# Mutating a helical minibinder against an HxlR-family regulator

Target, an HxlR-family transcriptional regulator from Actinomycetes (possibly a single domain of it): MGTWWWTGTSTRLGVVTDTDGDGRDRLTITATHRELLDQVLDKWSLDVLNELCERPLRFSGLRRAIPAVTQKSLTATLRRLERNGIVERVVLGTRPVAVEYRITPLGKTLRPPVDAVLHWAAVHMPSIDAARDRYDREVDGQRPVGEDRASYDPS

Starting design, a 66-residue minibinder: MSEAEKEEKRYRIRILLLRLARRRRQLAEIKNGGGEPSEDDRHFIRATKEAMKRFIKEIKEIKRQL

The predicted pose of the binder on its target:
């Protein structure tokens, strides 16, 4: 009969010290969230989601759509997405055996956040490239003592 | 309709056009591969064309709203 957060003992003050109840802190990354993100947003998961959100595909179709992925990596990615309820594996027939992968209703809810991340990357890739170039120049500029190096070229 | 609502619709069209372009490239790659398409290739082509039809329909509907 209690409330969904133990407010049953704090009747007069009505105060609930509930970290989940503070709207400003609901986006705290917990250990559970880290595990989920590791499982569903890993190296190939975004590619698989990007393909399956639009239509079901067979394993071979996913390999065609994601040419860089190995069979081992795609198998592991699909298993993780299936374990987390994001993708389902459906047997279509047995002569020959035909299997199709489909995004689930839960998996479809990932389309907006995935689109947002991909859009962010597209918009900010020039800034990321500039930061990478600056870092690489600084690492290269830390050469061991004893090598002559021409003065910098300011351009 | 507000300018913010119009811009959101234009953004949605741009996303759909990017999705459509990617699917066109995928179909072109199968055509350039040569040989007879396998049953798996035919499944991929059919599924991809069905998705493209949905994108085109949605783009047209959004444009009518602008």
């Amino acid at each position: 009969m209690g409330t969904w957060w133990w407010t049953g003992t704090s009747t007069r003050l009505g105060v609930v010290t509930d970290t989940d109840g503070d709207g400003r802190d609901r986006l705290t990354i917990t250990a559970t969230h880290r595990e989920l993100l590791d499982q569903v947003l890993d190296k190939w998961s975004l590619d698989v989601l990007n393909e399956l959100c639009e239509r079901p595909l067979r394993f071979s179709g996913l390999r065609r759509a994601i040419p860089a992925v190995t069979q081992k990596s795609l198998t592991a990615t699909l298993r993780r997405l299936e374990r987390n309820g994001i993708v389902e594996r459906v047997v279509l027939g047995t002569r020959p055996v035909a299997v199709e992968y489909r995004i689930t209703p839960l998996g479809k809810t990932l389309r907006p956040p995935v689109d947002a991340v991909l859009h962010w990357a597209a918009v900010h890739m020039p800034s990321i490239d500039a930061a990478r170039d600056r870092y690489d120049r600084e690492v290269d500029g830390q050469r061991p003592v004893g090598e002559d190096r021409a003065s910098y070229d300011p351009s | 309709m507000s300018e913010a609502e119009k811009e959101e619709k234009r953004y949605r069209i741009r996303i759909l056009l990017l999705r459509l372009a990617r699917r066109r490239r995928q179909l072109a790659e199968i055509k350039n591969g040569g040989g007879e398409p396998s049953e798996d290739d035919r499944h991929f082509i059919r599924a991809t064309k069905e998705a493209m039809k949905r994108f085109i329909k949605e783009i047209k509907e959004i444009k009518r709203q602008l």

The site combined acidic target residues (E51, E54, D115) with a run of arginines (R55, R58, R64) and an uncharged patch at L57, G61 and A65. The binder's first helix faced mainly the acidic residues and target H119, while its second lay along the arginines and the patch. All structures and binding effects described here were computed, and none was measured.

## A51H and F55I

The first candidate combined A51H with F55I, and computed binding fell sharply. Binder A51 had rested against target E54 and R55, and binder F55 against E54. The mutant had no reliable pose. Histidine may have been too bulky for the alanine's space, but this pair could not separate the two mutations.

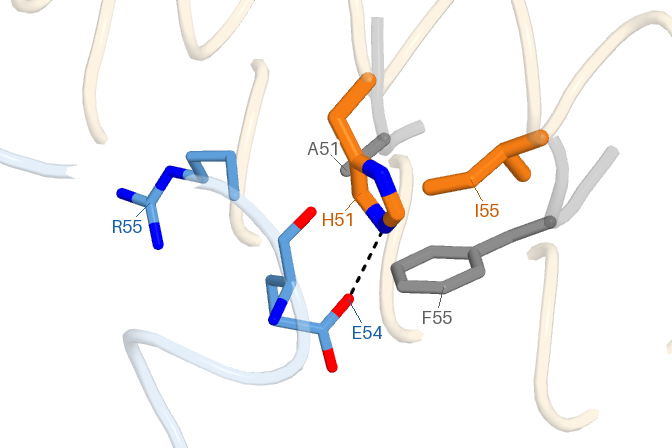
A51H and F55I beside target E54 and R55, with old side chains gray, new ones orange and target residues blue. Each close-up shows one of several predicted models, with close polar atoms joined by dashes; the text goes by what most predictions agree on, which may be fewer bonds.

## F44Q

F44Q also sent computed binding far down. The binder's phenylalanine had covered target L57, G61, R64 and A65, and with glutamine the complex could not be modelled with confidence. A flexible, polar side chain was probably a poor substitute for a broad ring on this largely nonpolar surface.

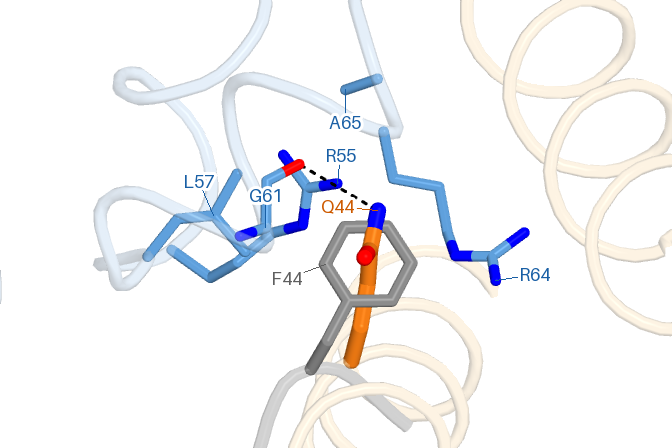
F44Q with target R55, L57, G61, R64 and A65.

## A51M

With A51M alone, computed binding dropped steeply and again no dependable pose emerged. Alanine's methyl group had sat against target E54 and R55. Since both variants with a larger residue here fared badly, the helix probably approached the target too closely to leave room for one.

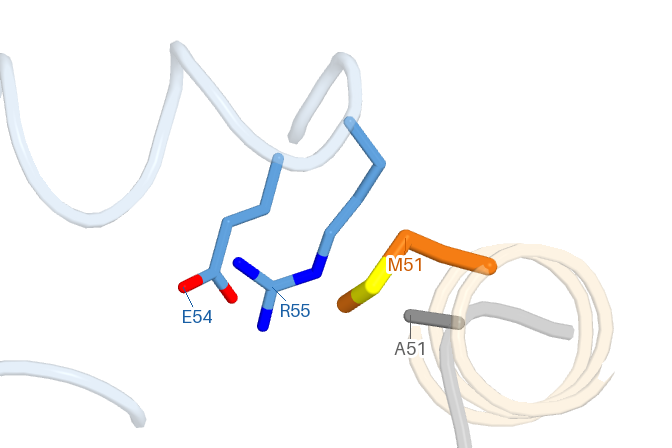
A51M beside target E54 and R55.

## R54H

R54H left computed binding about level. Binder R54 had donated a hydrogen bond to the backbone of target E54, whereas histidine made no lasting contact. That bond appeared to contribute little, and the starting design was retained.

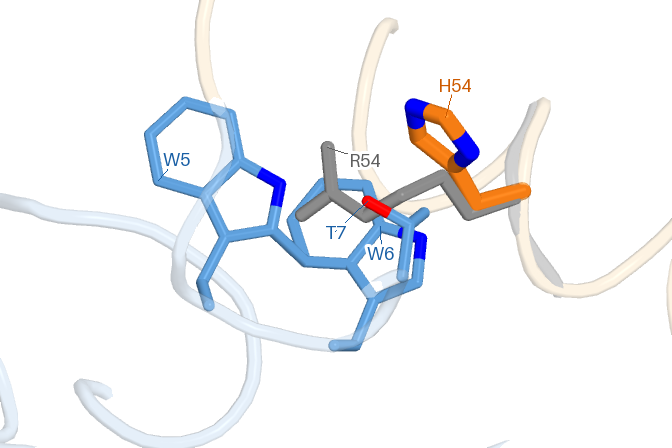
R54H with target W5, W6 and T7, the old binder superimposed on the new pose.

## F44D

Computed binding went down with F44D. Aspartate touched target L57 and R58 and hydrogen-bonded to the R58 backbone, but gave up the ring's contacts with G61, R64 and A65. Binder D40 and H43 gained contacts with R58, while D40 lost its packing against S60. Both polar replacements thus pointed to a need for hydrophobic cover, though the contacts did not settle why aspartate cost less than glutamine.

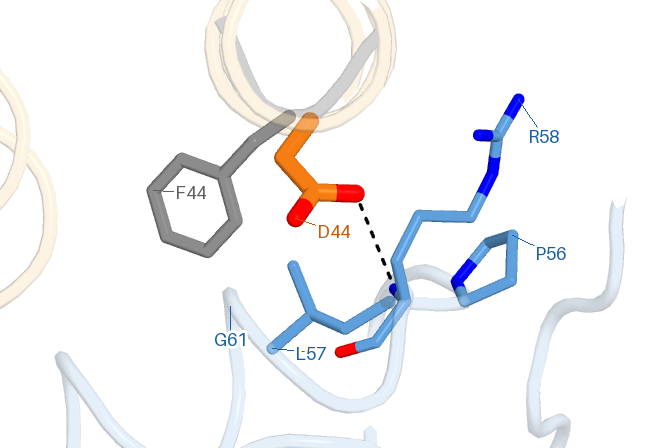
F44D with target P56, L57, R58 and G61, the old binder superimposed on the new pose.

## F55N

F55N raised computed binding and became the best design so far. The binder's phenylalanine had only leaned on target E54, while asparagine hydrogen-bonded to it, and binder R19 now packed against E54 too. A smaller side chain may have let the helices settle more closely around this glutamate.

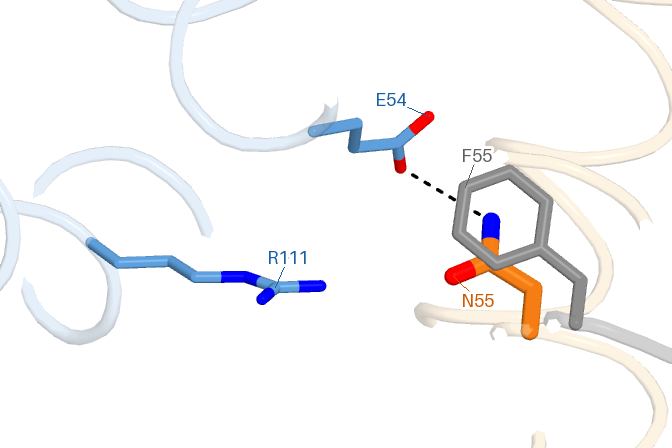
F55N with target E54 and R111.

## R54K

On the F55N background, R54K made no appreciable difference to computed binding and was not kept. Lysine preserved the charge but lost the hydrogen bond to the target E54 backbone, again suggesting that bond was dispensable. Elsewhere, binder R12 paired with target D115 while approaching the like-charged R111.

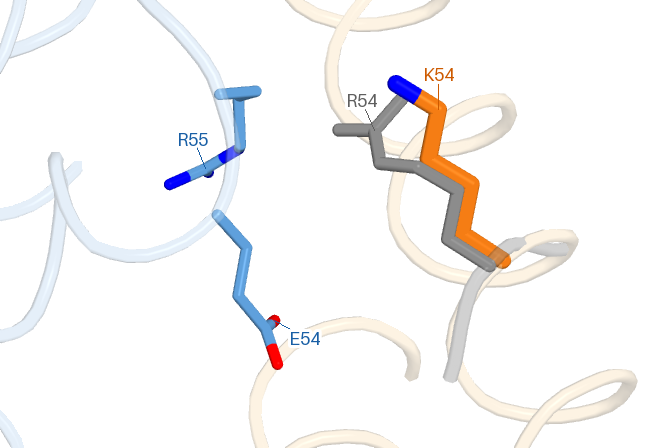
R54K near target E54 and R55.

## Y11N and H43L

Together, Y11N and H43L lowered computed binding. At binder position 11, asparagine still touched target H119 but lacked tyrosine's hydrogen bond to the A116 backbone. At 43, leucine stayed against target R58 but lost histidine's packing and hydrogen bond with E100. The salt bridge from binder D40 to R58 also disappeared, so the decline could not be assigned to one change.

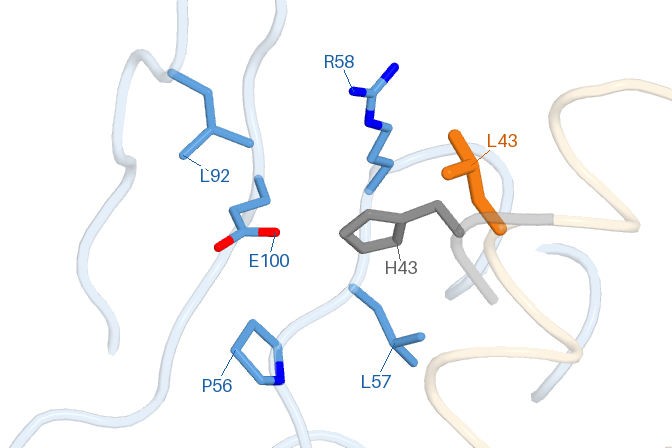
H43L with target P56, L57, R58, L92 and E100.

## Q26L

Q26L brought computed binding down. Binder Q26 had hydrogen-bonded to target E51 and R55, a pairing that suits an amide because it can both donate and accept. Leucine can do neither, and it touched A65 instead. Binder R23 also lost its salt bridge to target E54.

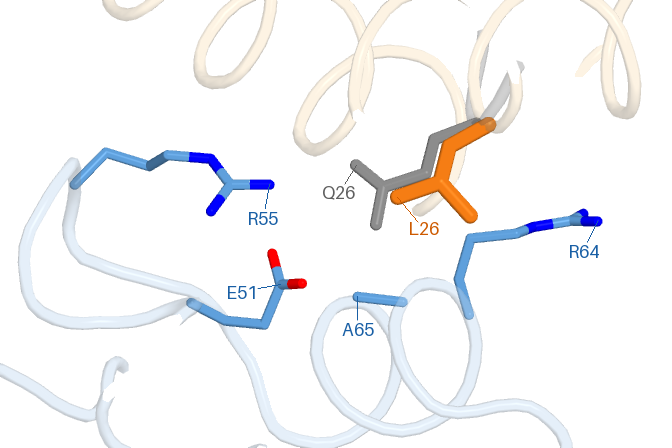
Q26L among target E51, R55, R64 and A65.

## H43E

Computed binding held steady with H43E, which was not adopted. Glutamate remained against target R58 but lost contact with E100. This suggested that the missing E100 hydrogen bond had not, on its own, caused the decline with Y11N and H43L.

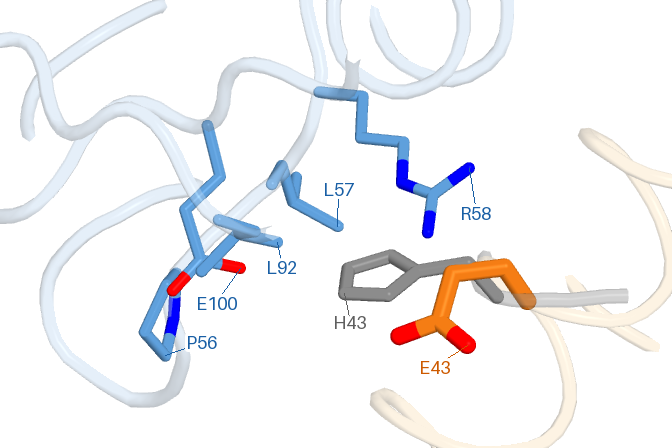
H43E with target P56, L57, R58, L92 and E100.

## Y11F and R23A

The candidate carrying Y11F and R23A showed little change in computed binding and was set aside. Phenylalanine kept a ring against target H119 without the hydrogen bond to A116. Alanine gave up binder R23's salt bridges to target E51 and E54, its bond to the N50 backbone and its packing against R55.

Removing the arginine also removed a positive charge beside R55, and binder R12 picked up target D115, either of which may have offset the losses. A well-connected residue was therefore not necessarily an essential one.

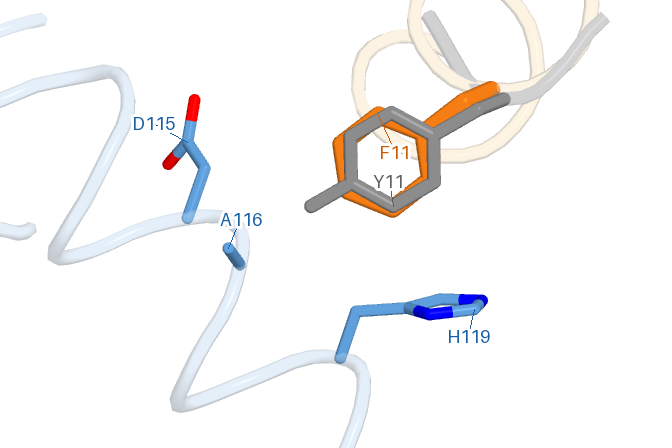
Y11F with target D115, A116 and H119.

## Q26K

Q26K caused a large drop in computed binding. Lysine abandoned glutamine's hydrogen bonds to target E51 and R55, lying against R64 and bonding to its backbone instead. It cannot accept a hydrogen bond from R55, and its positive charge among the target's arginines may explain why it fared worse than leucine.

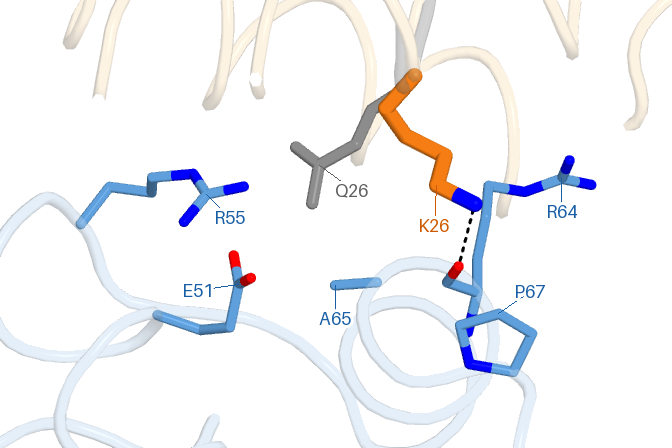
Q26K with target E51, R55, R64, A65 and P67.

## R22K and N55L

Computed binding went up with R22K and N55L, and this candidate became the best design so far. Binder K22 preserved arginine's salt bridge to target E51 but not its hydrogen bond to the A65 backbone. Binder L55 packed against target E54 in place of asparagine's hydrogen bond.

The contacts offered no clear reason for the gain, and neither mutation was isolated here. Leucine favors helices more than asparagine does, which may have helped. Both are smaller than the original phenylalanine, so size may have mattered more at 55 than hydrogen bonding.

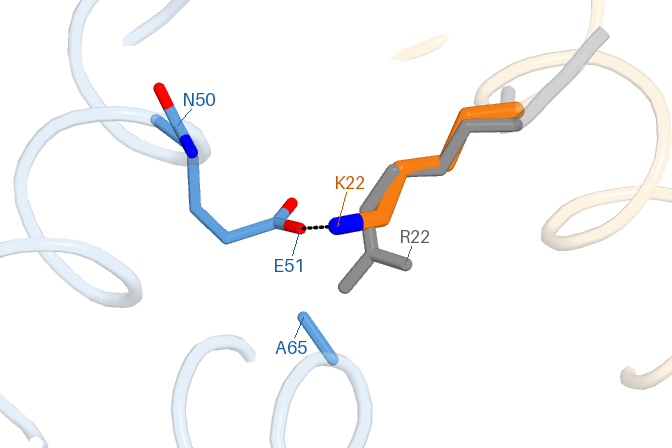
R22K with target N50, E51 and A65.

## Q26L

Placed on the design containing K22 and L55, Q26L again reduced computed binding. Leucine once more traded the hydrogen bonds to target E51 and R55 for contact with A65. Binder R23 also lost its packing against R55, and binder H43 against L57.

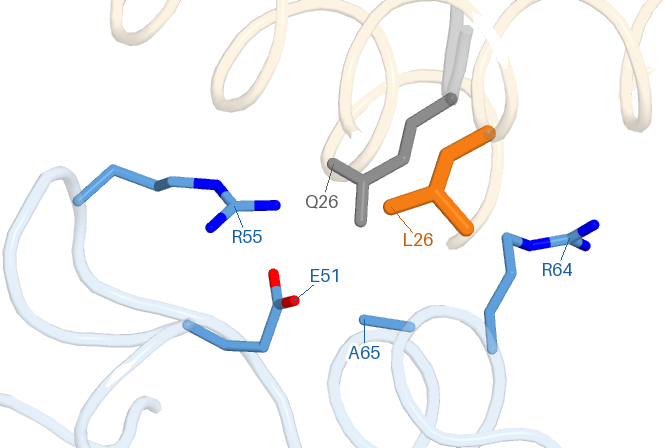
Q26L with target E51, R55, R64 and A65.

## D41N

D41N had essentially no effect on computed binding and was not carried forward. The binder's salt bridge to target R64 became a hydrogen bond, so a neutral polar partner seemed sufficient for this arginine.

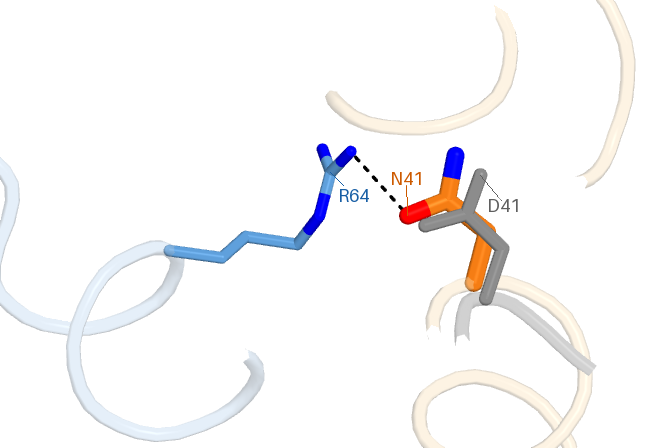
D41N beside target R64.

## Q26L and K49R

Pairing Q26L with K49R lowered computed binding. Neither lysine nor arginine at binder position 49 made persistent contact with the target. L26 again touched target A65 in place of E51 and R55, and a new bond from binder K22 to the A65 backbone did not make up the difference. Given its effect alone, Q26L was the likely cause.

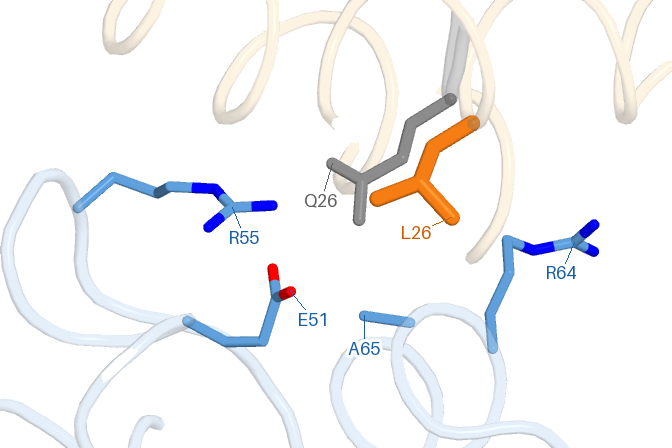
Q26L surrounded by target E51, R55, R64 and A65.

## R19K

R19K increased computed binding, giving a new best design so far. Like the arginine before it, binder K19 formed salt bridges with target E54 and D115 close to R111, though it lost a hydrogen bond to N50. Binder R12 gained a salt bridge to D115, while binder R23 lost its bridge to E54 and L55 lost contact with that residue.

Lysine's smaller charged group may have fitted better between the acids and R111. The R12 bridge was a weak explanation, having also appeared in candidates that did not improve.

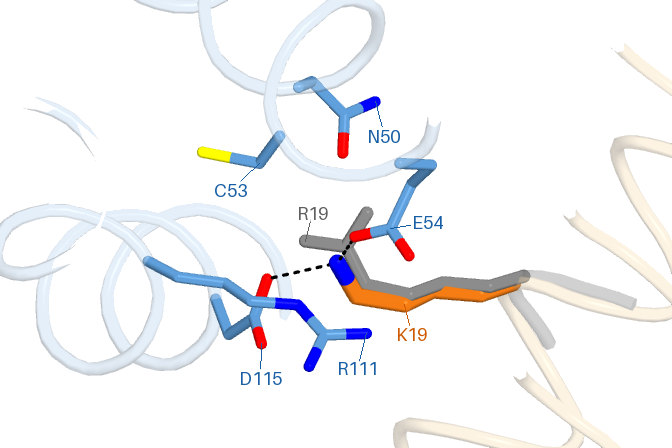
R19K with target N50, C53, E54, R111 and D115.

## K22R

Reverting with K22R left computed binding much the same, so lysine stayed. Binder R22 kept the salt bridge to target E51 and regained the bond to the A65 backbone. Either basic residue seemed to serve, suggesting that N55L had driven the earlier joint gain, although the background now included K19.

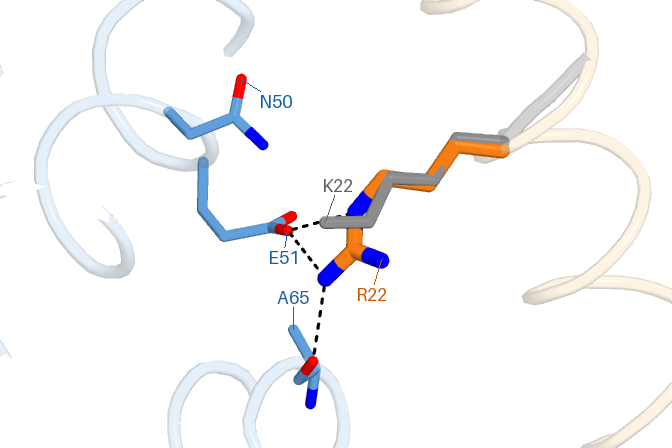
K22R with target N50, E51 and A65.

## D40P

Computed binding declined with D40P. Binder D40 had formed a salt bridge with target R58 and a hydrogen bond with S60, whereas proline only grazed S60. Binder H43 also lost contact with target L57. Losing the polar contacts was the likely cost, though proline may also have altered the start of the second helix.

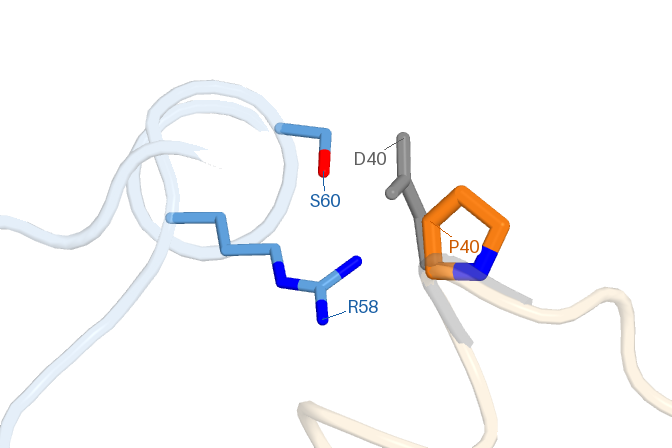
D40P beside target R58 and S60.

## The final design

The best design overall carried R19K, R22K and F55L, the last reached by way of asparagine. Its computed binding was far above that of the starting design, and its interface was predicted with confidence.

Final sequence: MSEAEKEEKRYRIRILLLKLAKRRRQLAEIKNGGGEPSEDDRHFIRATKEAMKRLIKEIKEIKRQL

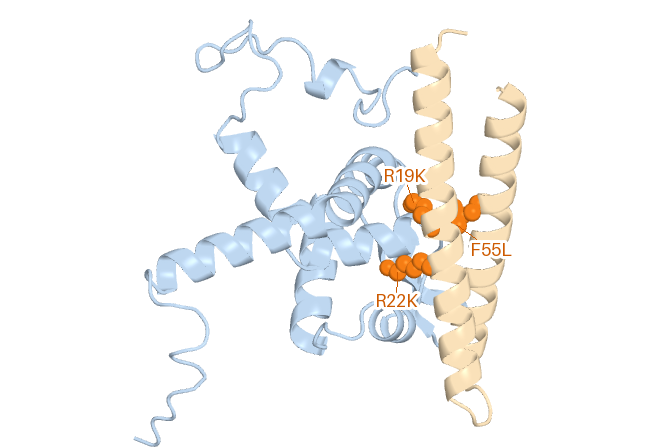
The final complex, with the target pale blue, the binder pale orange and side chains that differ from the start as orange spheres.

## What this target wants from a binder

The predictions favored a hydrophobic ring at binder position 44 over target L57, G61 and R64, and a very small residue at 51 against E54 and R55. They also favored glutamine at 26 to bridge target E51 and R55, and aspartate at 40 to engage R58 and S60. These positions appeared to carry the interface.

Facing the target's acids, the predictions preferred lysine to arginine at binder position 19 and accepted either at 22. At 55, residues smaller than phenylalanine were favored, probably leucine most of all. Positions 41, 43 and 54 tolerated polar replacements, and Y11F was tolerated together with R23A. The changes to avoid, by these predictions, were polar residues at 44, bulk at 51, leucine or especially lysine at 26, and proline at 40.